The target was 2-C-methyl-D-erythritol 4-phosphate cytidylyltransferase from Bacillota.

Target sequence: MESVSVVIAAGGTSGRMEGINKLLAPLGGVPVIIRTVKAFHDIRYIKQIILVIPKKDESEYLSLLSEYRVNRKVKIAYAGSTRRHSVYNGLLSLSDKEGIVLIHDGARPLVTRKIIDECVDGAKRYGVCVAASKSTDTVKIADSIMFIEKTLDRDKVYNAQTPQAFKTEFALDFHKRAEADDLEVTDDCMIAEHYGHNVKIIESDSLNLKITTKSDLVIASAILADGYYTEAHDS

Starting binder sequence: MSLPSLFLRALRREAADRRRAGDPDRLSFAEFSRLINRFADETGNAYEADALFYALYDDDDDSISIEELERRARRLL

Folding the sequences together gives this model.
């Protein structure tokens, strides 16, 4: 049976959470980041979770993990200067560098078991896959002075989310090469694309939102309160 | 008793505990978030506690005095 590990990126300060770490915000009585960890922690086939955080926050995160009893599978790694660097630090910290790795945003606490399972299967079959939702809006490409340059074919447009899942050896190779090339990317699957590897889309939905604003917290709270989200666990 | 009234009691307890320990009469964002979550657990009102958090906390605050939180909570009564 292939090993399955998770790297949770929780070190970002890039334009969001200026002095306020919204990952620590309450969401239905539980901190956002703890909900994200719980989404993976109680799945039996997941062997290890690397939580990548700013070093200065380590004691707070360790306390929360213990308080909510989700520390058993969790190892801490420290954030780097960019999200890519933070993810690479997490990958280097994995105990088992074979199998499957899921790379996931700490700010996405509402990922479902179904999406997680499908991303694992996708990585086994295709080597690299990404959770993504089909665009429901028409997407326009603008020029430098804000005139519409073109309209994308909406039937082919997907919004990338996480998990982004890899055969672990591919994730390590791609990140090692990206480090050497100082590659600028906004997500992990862009690295695979750059080095010519196909990436399979795993269809997701808009409920797997990334919490970056107060209004995102309100939306996430409403999703939980209305029962649209079911927590992942194995009996 | 209303949820804001119960939260005012929780704030007063927190203030008293902090005075005894010699701690500042201010809560960081993380400390306020923990107080809300404990309050949610104690009262069984998880999503209503979320609503209190949203009503009481400003995005621009990296810390807030317990006195100011009490003032804001009283406006909800």
């Amino acid at each position: 049976m292939e090993s399955v590990s998770v790297v949770i990126a929780a070190g970002g300060t890039s334009g969001r959470m200026e002095g306020i770490n919204k990952l620590l915000a309450p969401l239905g009585g539980v901190p956002v980041i703890i909900r994200t960890v719980k989404a993976f922690h109680d799945i039996r086939y997941i062997k290890q979770i690397i939580l990548v955080i700013p070093k200065k926050d380590e004691s707070e995160y360790l306390s929360l993990l213990s308080e909510y009893r989700v520390n058993r599978k969790v190892k801490i790694a420290y954030a780097g200067s960019t999200r890519r660097h933070s993810v690479y630090n997490g990958l280097l910290s994995l105990s088992d560098k074979e199998g499957i790795v899921l790379i996931h945003d700490g700010a996405r606490p509402l990922v479902t078991r179904k999406i997680i399972d499908e991303c694992v299967d996708g990585a086994k079959r295709y080597g690299v896959c990404v959770a993504a939702s089909k665009s429901t809006d028409t997407v326009k490409i603008a020029d430098s002075i804000m005139f519409i340059e073109k309209t994308l074919d909406r039937d082919k447009v997907y919004n990338a989310q996480t998990p982004q899942a890899f055969k672990t050896e591919f994730a390590l190779d791609f990140h090692k090469r990206a480090e050497a090339d100082d590659l600028e990317v906004t997500d992990d699957c862009m690295i695979a694309e750059h080095y010519g590897h196909n990436v399979k889309i795993i269809e997701s939905d808009s409920l797997n939102l990334k919490i970056t604003t107060k209004s995102d917290l309100v939306i996430a709270s409403a999703i939980l309160a209305d029962g649209y989200y079911t927590e992942a666990h194995d009996s | 008793m209303s949820l804001p009234s119960l939260f005012l009691r929780a704030l007063r307890r927190e203030a008293a505990d902090r005075r005894r320990a010699g701690d500042p009469d201010r809560l960081s964002f993380a400390e306020f978030s923990r107080l809300i979550n404990r309050f949610a657990d104690e009262t069984g009102n998880a999503y209503e506690a979320d609503a209190l958090f949203y009503a009481l906390y400003d995005d621009d605050d990296d810390s807030i005095s317990i006195e100011e939180l009490e003032r804001r909570a009283r406006r909800l009564l």

All structures and effects on binding were predicted by computation, and none was measured experimentally.

## Candidate 1: N37W

N37W, in helix 2 of the starting binder, lowered predicted affinity. The asparagine had lain against target P26, G29 and V30 and hydrogen-bonded to the V30 backbone. Tryptophan bonded to the target's L24 backbone instead and reached P31 and L64. These gains apparently did not replace the fit of a small amide against the loop, and the starting design remained the parent.

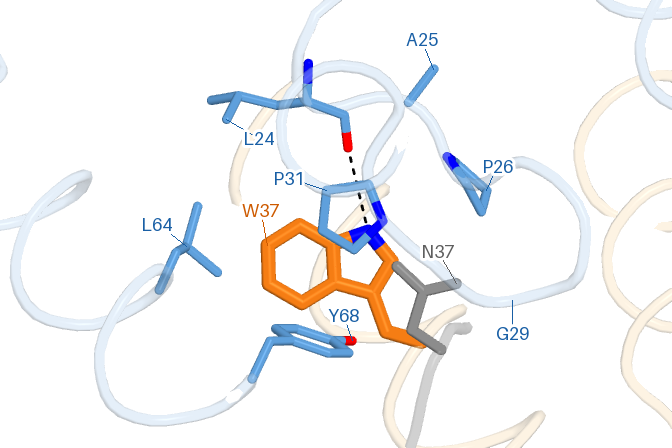
N37W with target L24, A25, P26, G29, P31, L64 and Y68, showing the old side chain in gray, the new one in orange and target residues in blue. In every panel, a dashed line is a polar contact in that particular model; some don't hold up in repeat predictions, and the text doesn't count them.

## Candidate 2: D41R, A46P, D58P

With D41R in helix 2, A46P in helix 3 and D58P in a loop, predicted affinity rose. D41 had lacked a steady partner, whereas the longer, positive arginine formed a salt bridge with target E67 and a hydrogen bond to Y68. The prolines kept their predecessors' contacts, so arginine was the likeliest contributor, although no edit was isolated. All three were carried forward.

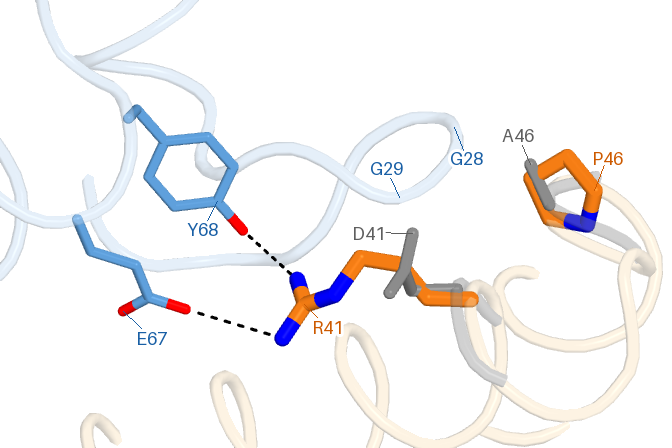
A46P and D41R with target G28, G29, E67 and Y68.

## Candidate 3: Y47R

The helix 3 edit Y47R made the design far less likely to bind, by the model. Tyrosine had covered target G28, L224 and A225. Arginine retained only A225 and added a salt bridge with target D226, which probably could not compensate for removing a ring from a nonpolar patch. The parent was kept.

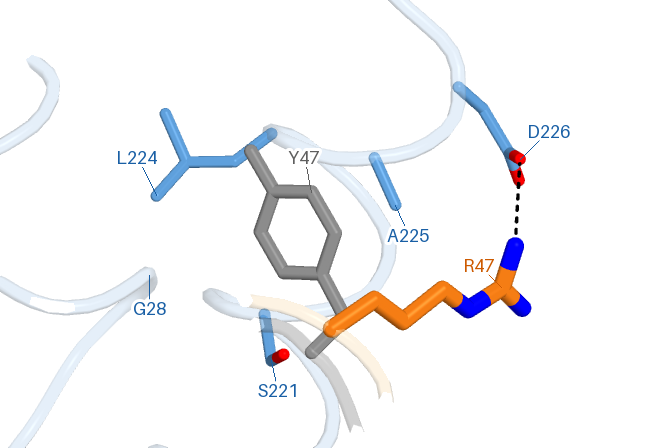
Y47R with target G28, S221, L224, A225 and D226.

## Candidate 4: Y54I

Predicted affinity rose with Y54I in helix 3. Isoleucine kept the contact with target V218 and the hydrogen bond from its own backbone to K214, but no longer reached L217. Binder F53 now met that leucine, and binder Y57 regained a backbone bond to target K214 that had been lost in candidate 2. The smaller side chain may have let its neighbours settle closer. This candidate became the parent.

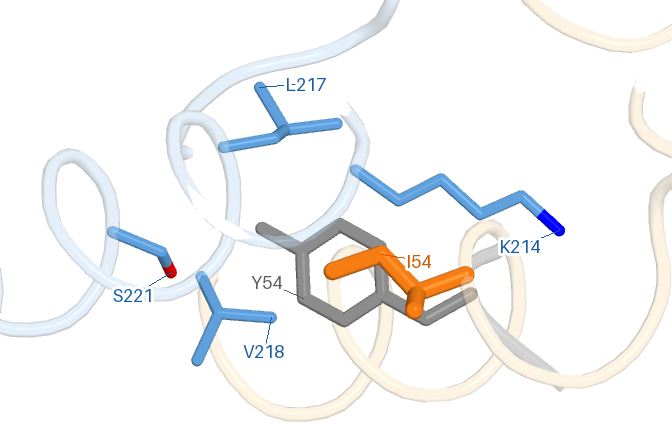
Y54I with target K214, L217, V218 and S221.

## Candidate 5: S33L, P46R, D59E

Combining S33L in helix 2, P46R in helix 3 and the loop edit D59E made predicted affinity fall sharply. In the parent, these positions had respectively bonded to the target's L24 backbone, rested on G28 and formed a salt bridge with K214. The edited binder could not be placed reliably, so the cause remained unresolved, and the edits were dropped.

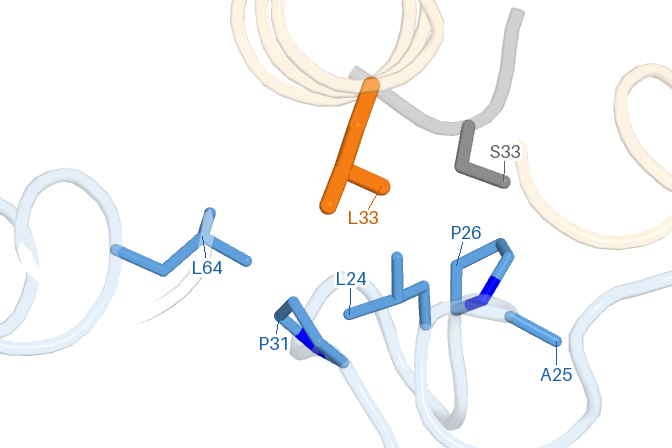
S33L with target L24, A25, P26, P31 and L64.

## Candidate 6: Y57W

Y57W, in the loop after helix 3, made the design more likely to bind, by the model. Both residues hydrogen-bonded through their backbone to target K214, so the contacts did not explain the gain. The edit was carried into the new parent.

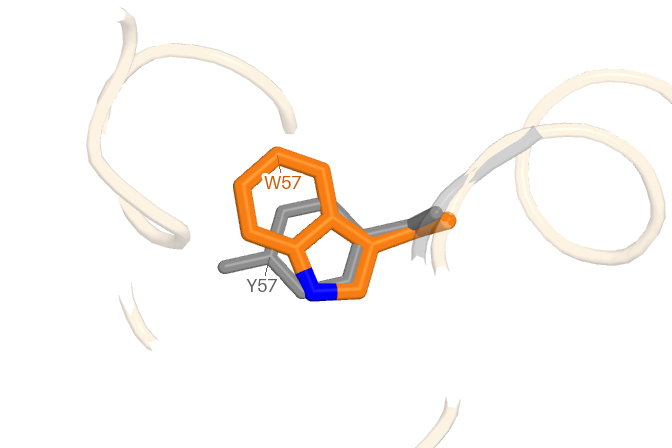
Y57W, with no target residue near enough to be drawn.

## Candidate 7: N37T

N37T in helix 2 caused a large fall in predicted affinity. Threonine touched only target G29, losing P26 and the hydrogen bond to the V30 backbone, probably because it was too short to stand in for the amide. New polar contacts from binder R34 to target S63 and E67 did not rescue the candidate, which was discarded.

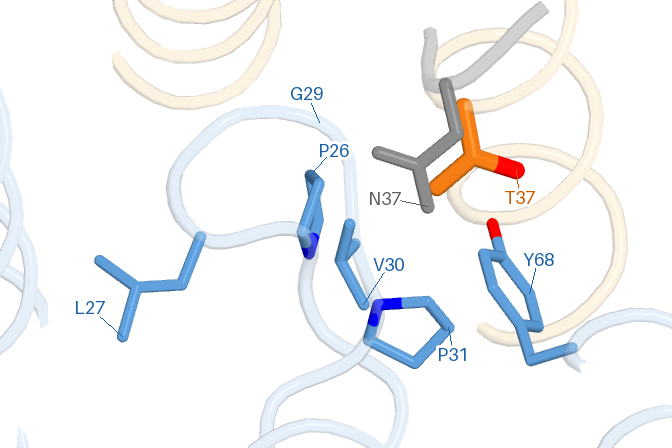
N37T with target P26, L27, G29, V30, P31 and Y68.

## Candidate 8: I36M

Predicted affinity fell with I36M, also in helix 2. Isoleucine had sat against the ring of target P26, which methionine only grazed, and binder W57 lost its backbone bond to target K214. A compact, branched side chain seemed to suit this spot better than a flexible one. The parent was unchanged.

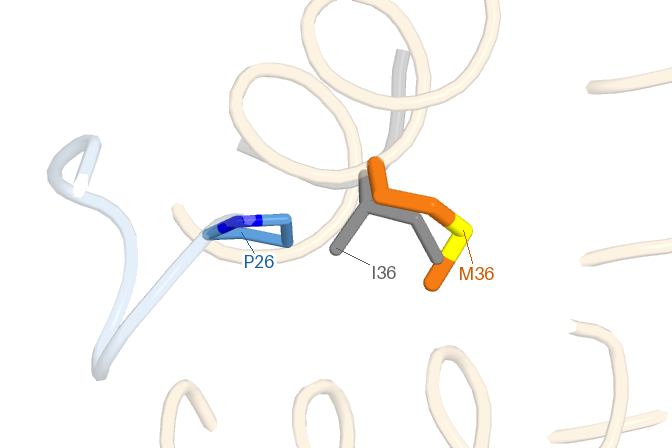
I36M with target P26.

## Candidate 9: D50Q

After D50Q in helix 3, the model rated binding much less likely. Aspartate had linked a target loop and helix by hydrogen-bonding to the G28 backbone and to S221. Glutamine bonded to the target backbone at P26, L27 and G28 but lost the S221 bond, while binder F53 lost contact with target A25. The short carboxylate apparently fitted better than the longer, neutral amide, and D50 was retained.

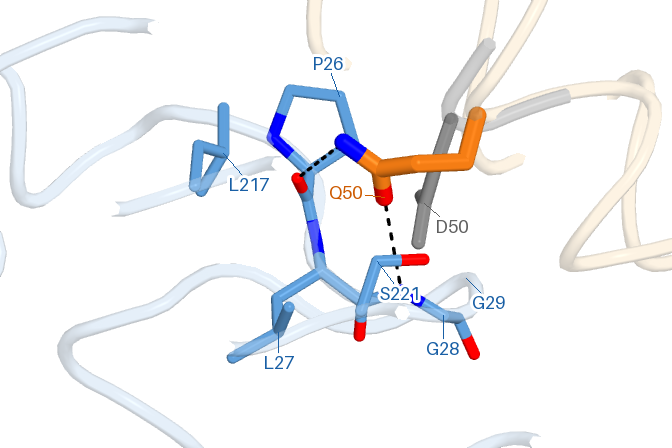
D50Q with target P26, L27, G28, G29, L217 and S221.

## Candidate 10: N37T, Y47R, D59E

Together, N37T, Y47R and D59E lowered predicted affinity greatly. T37 lay along the target loop without bonding to V30, R47 lacked tyrosine's contacts with target G28 and L224, and E59 touched target K214 without a salt bridge. The first two edits had each been very damaging alone, so the effect of D59E could not be separated. None was kept.

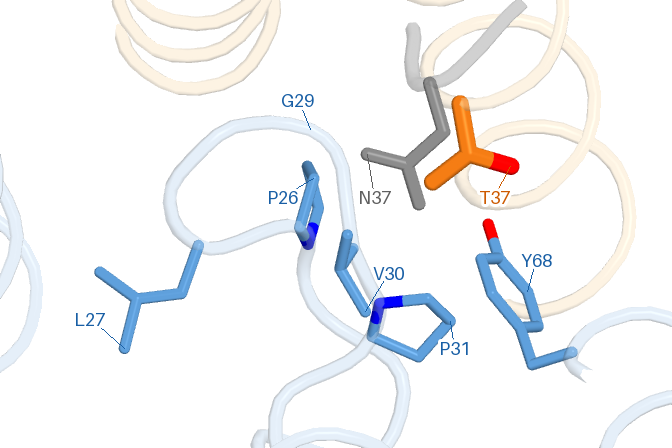
N37T with target P26, L27, G29, V30, P31 and Y68.

## Candidate 11: I36M, D50H, D62H

The candidate carrying I36M, D50H and the loop edit D62H was far less likely to bind, by the model, and was set aside. No dependable arrangement on the target emerged. D62 had only brushed target G19 and I20, whereas replacing I36 or D50 had already proved costly, making those positions the more plausible causes.

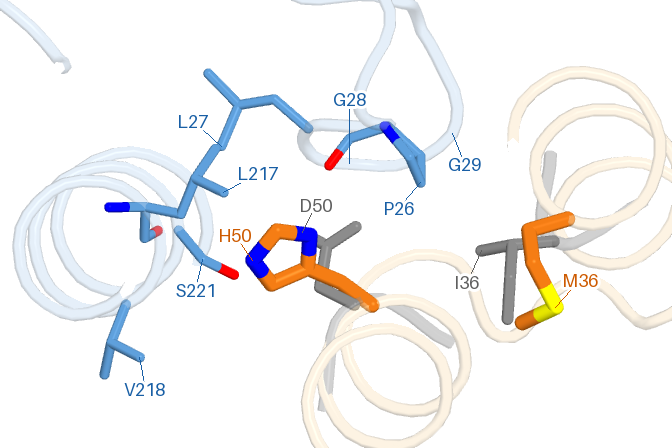
D50H and I36M with target P26, L27, G28, G29, L217, V218 and S221.

## Candidate 12: P46H, Y47T, F53T

With P46H, Y47T and F53T, all in helix 3, predicted affinity fell steeply. The parent's residues had together covered target A25, P26, G28, L217, L224 and A225, while the edited binder's position was uncertain. Exchanging both aromatic rings for threonine may have removed too much nonpolar surface, although P46H could also have contributed. The parent stood.

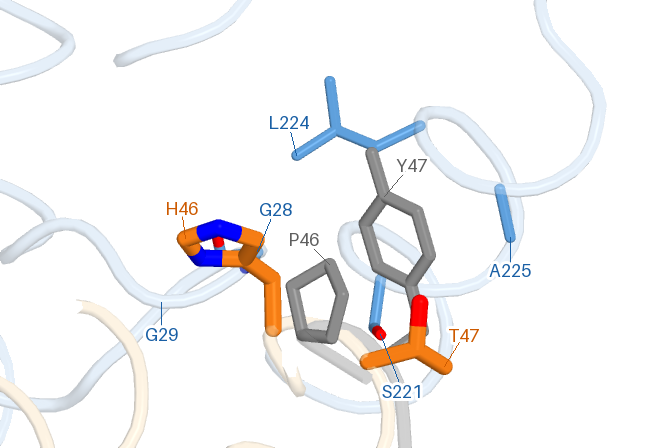
Y47T and P46H with target G28, G29, S221, L224 and A225.

## Candidate 13: W57M

The loop edit W57M brought a large drop in predicted affinity and was rejected. The backbone hydrogen bond to target K214 gave way to a glancing contact. Elsewhere, binder F29 and S33 lost their interactions with target L24, and binder N37 its packing against target V30. These wider losses suggested that an aromatic residue here supported the shape of the binding face.

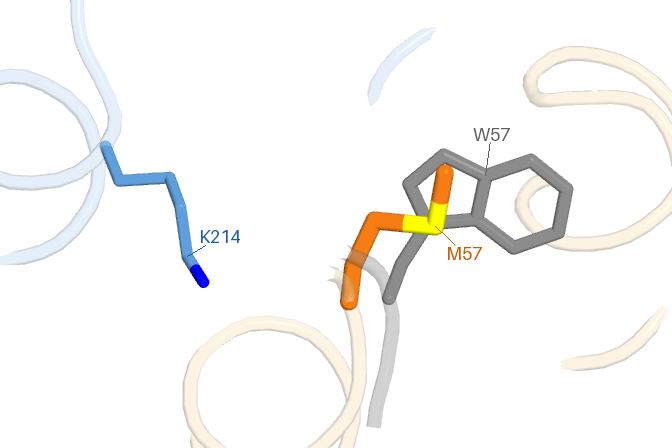
W57M with target K214.

## Candidate 14: P58E

P58E, in the same loop, left predicted affinity essentially unchanged. Proline and glutamate each made only marginal contact with target K214, and the added charge formed no salt bridge. The parent kept P58.

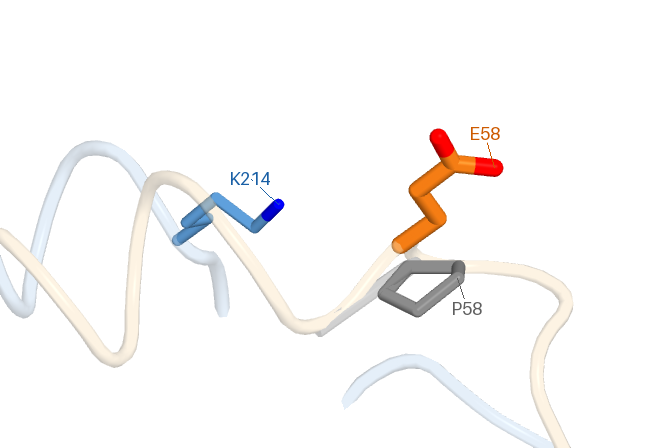
P58E with target K214.

## Candidate 15: S33A, F53Y, P58H

When S33A, F53Y and P58H were combined, predicted affinity fell. Alanine touched target P26 but lacked the hydroxyl that had bonded to the L24 backbone. Y53 and H58 kept their predecessors' contacts, and binder R34 gained partners in target S63 and E67. The lost hydrogen bond was a plausible but untested cause, and the edits were not adopted.

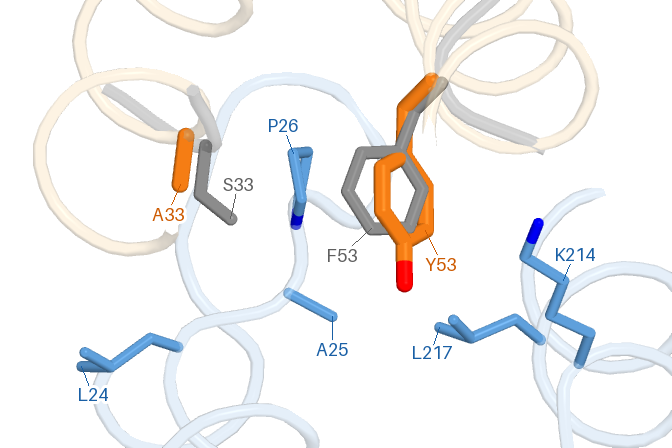
F53Y and S33A with target L24, A25, P26, K214 and L217.

## Design and target preferences

Candidate 6 was the best overall. It carried D41R, A46P, Y54I, Y57W and D58P, and had a confidently modelled interface and far higher predicted affinity than the start.

Final binder sequence: MSLPSLFLRALRREAADRRRAGDPDRLSFAEFSRLINRFARETGNPYEADALFIALWPDDDDSISIEELERRARRLL

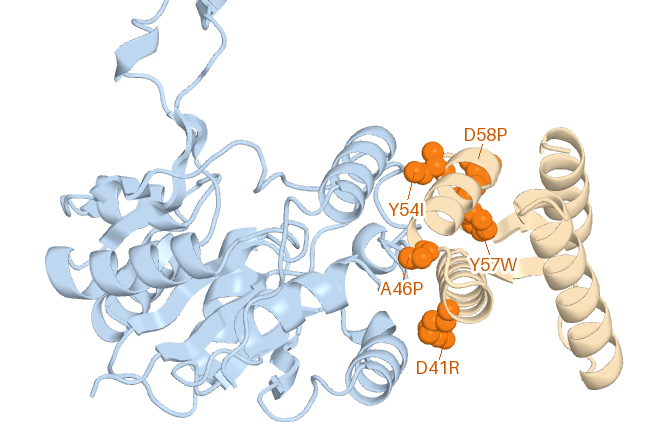
The whole final complex, with the target in pale blue, the binder in pale orange and side chains that differ from the start as orange spheres.

The predictions favored short polar binder side chains that hydrogen-bonded to the target's backbone: S33 to L24, N37 to V30, and D50 to G28, with D50 also bonding to S221. Around them, they favored aromatic or branched nonpolar residues: I36 on target P26, Y47 on L224 and A225, F53 on A25, P26 and L217, and I54, in preference to tyrosine, on V218. Binder F29, never edited, covered much of target I20 to A25.

Complementary charges paired binder R34, R41 and D59 with target E60, E67 and K214, respectively, although none was tested alone. Position 57 did best with tryptophan, and position 58 tolerated proline or glutamate. The predictions argued against tryptophan or threonine at 37, arginine at 47, glutamine at 50 and methionine at 36 or 57, even where the replacement brought new contacts.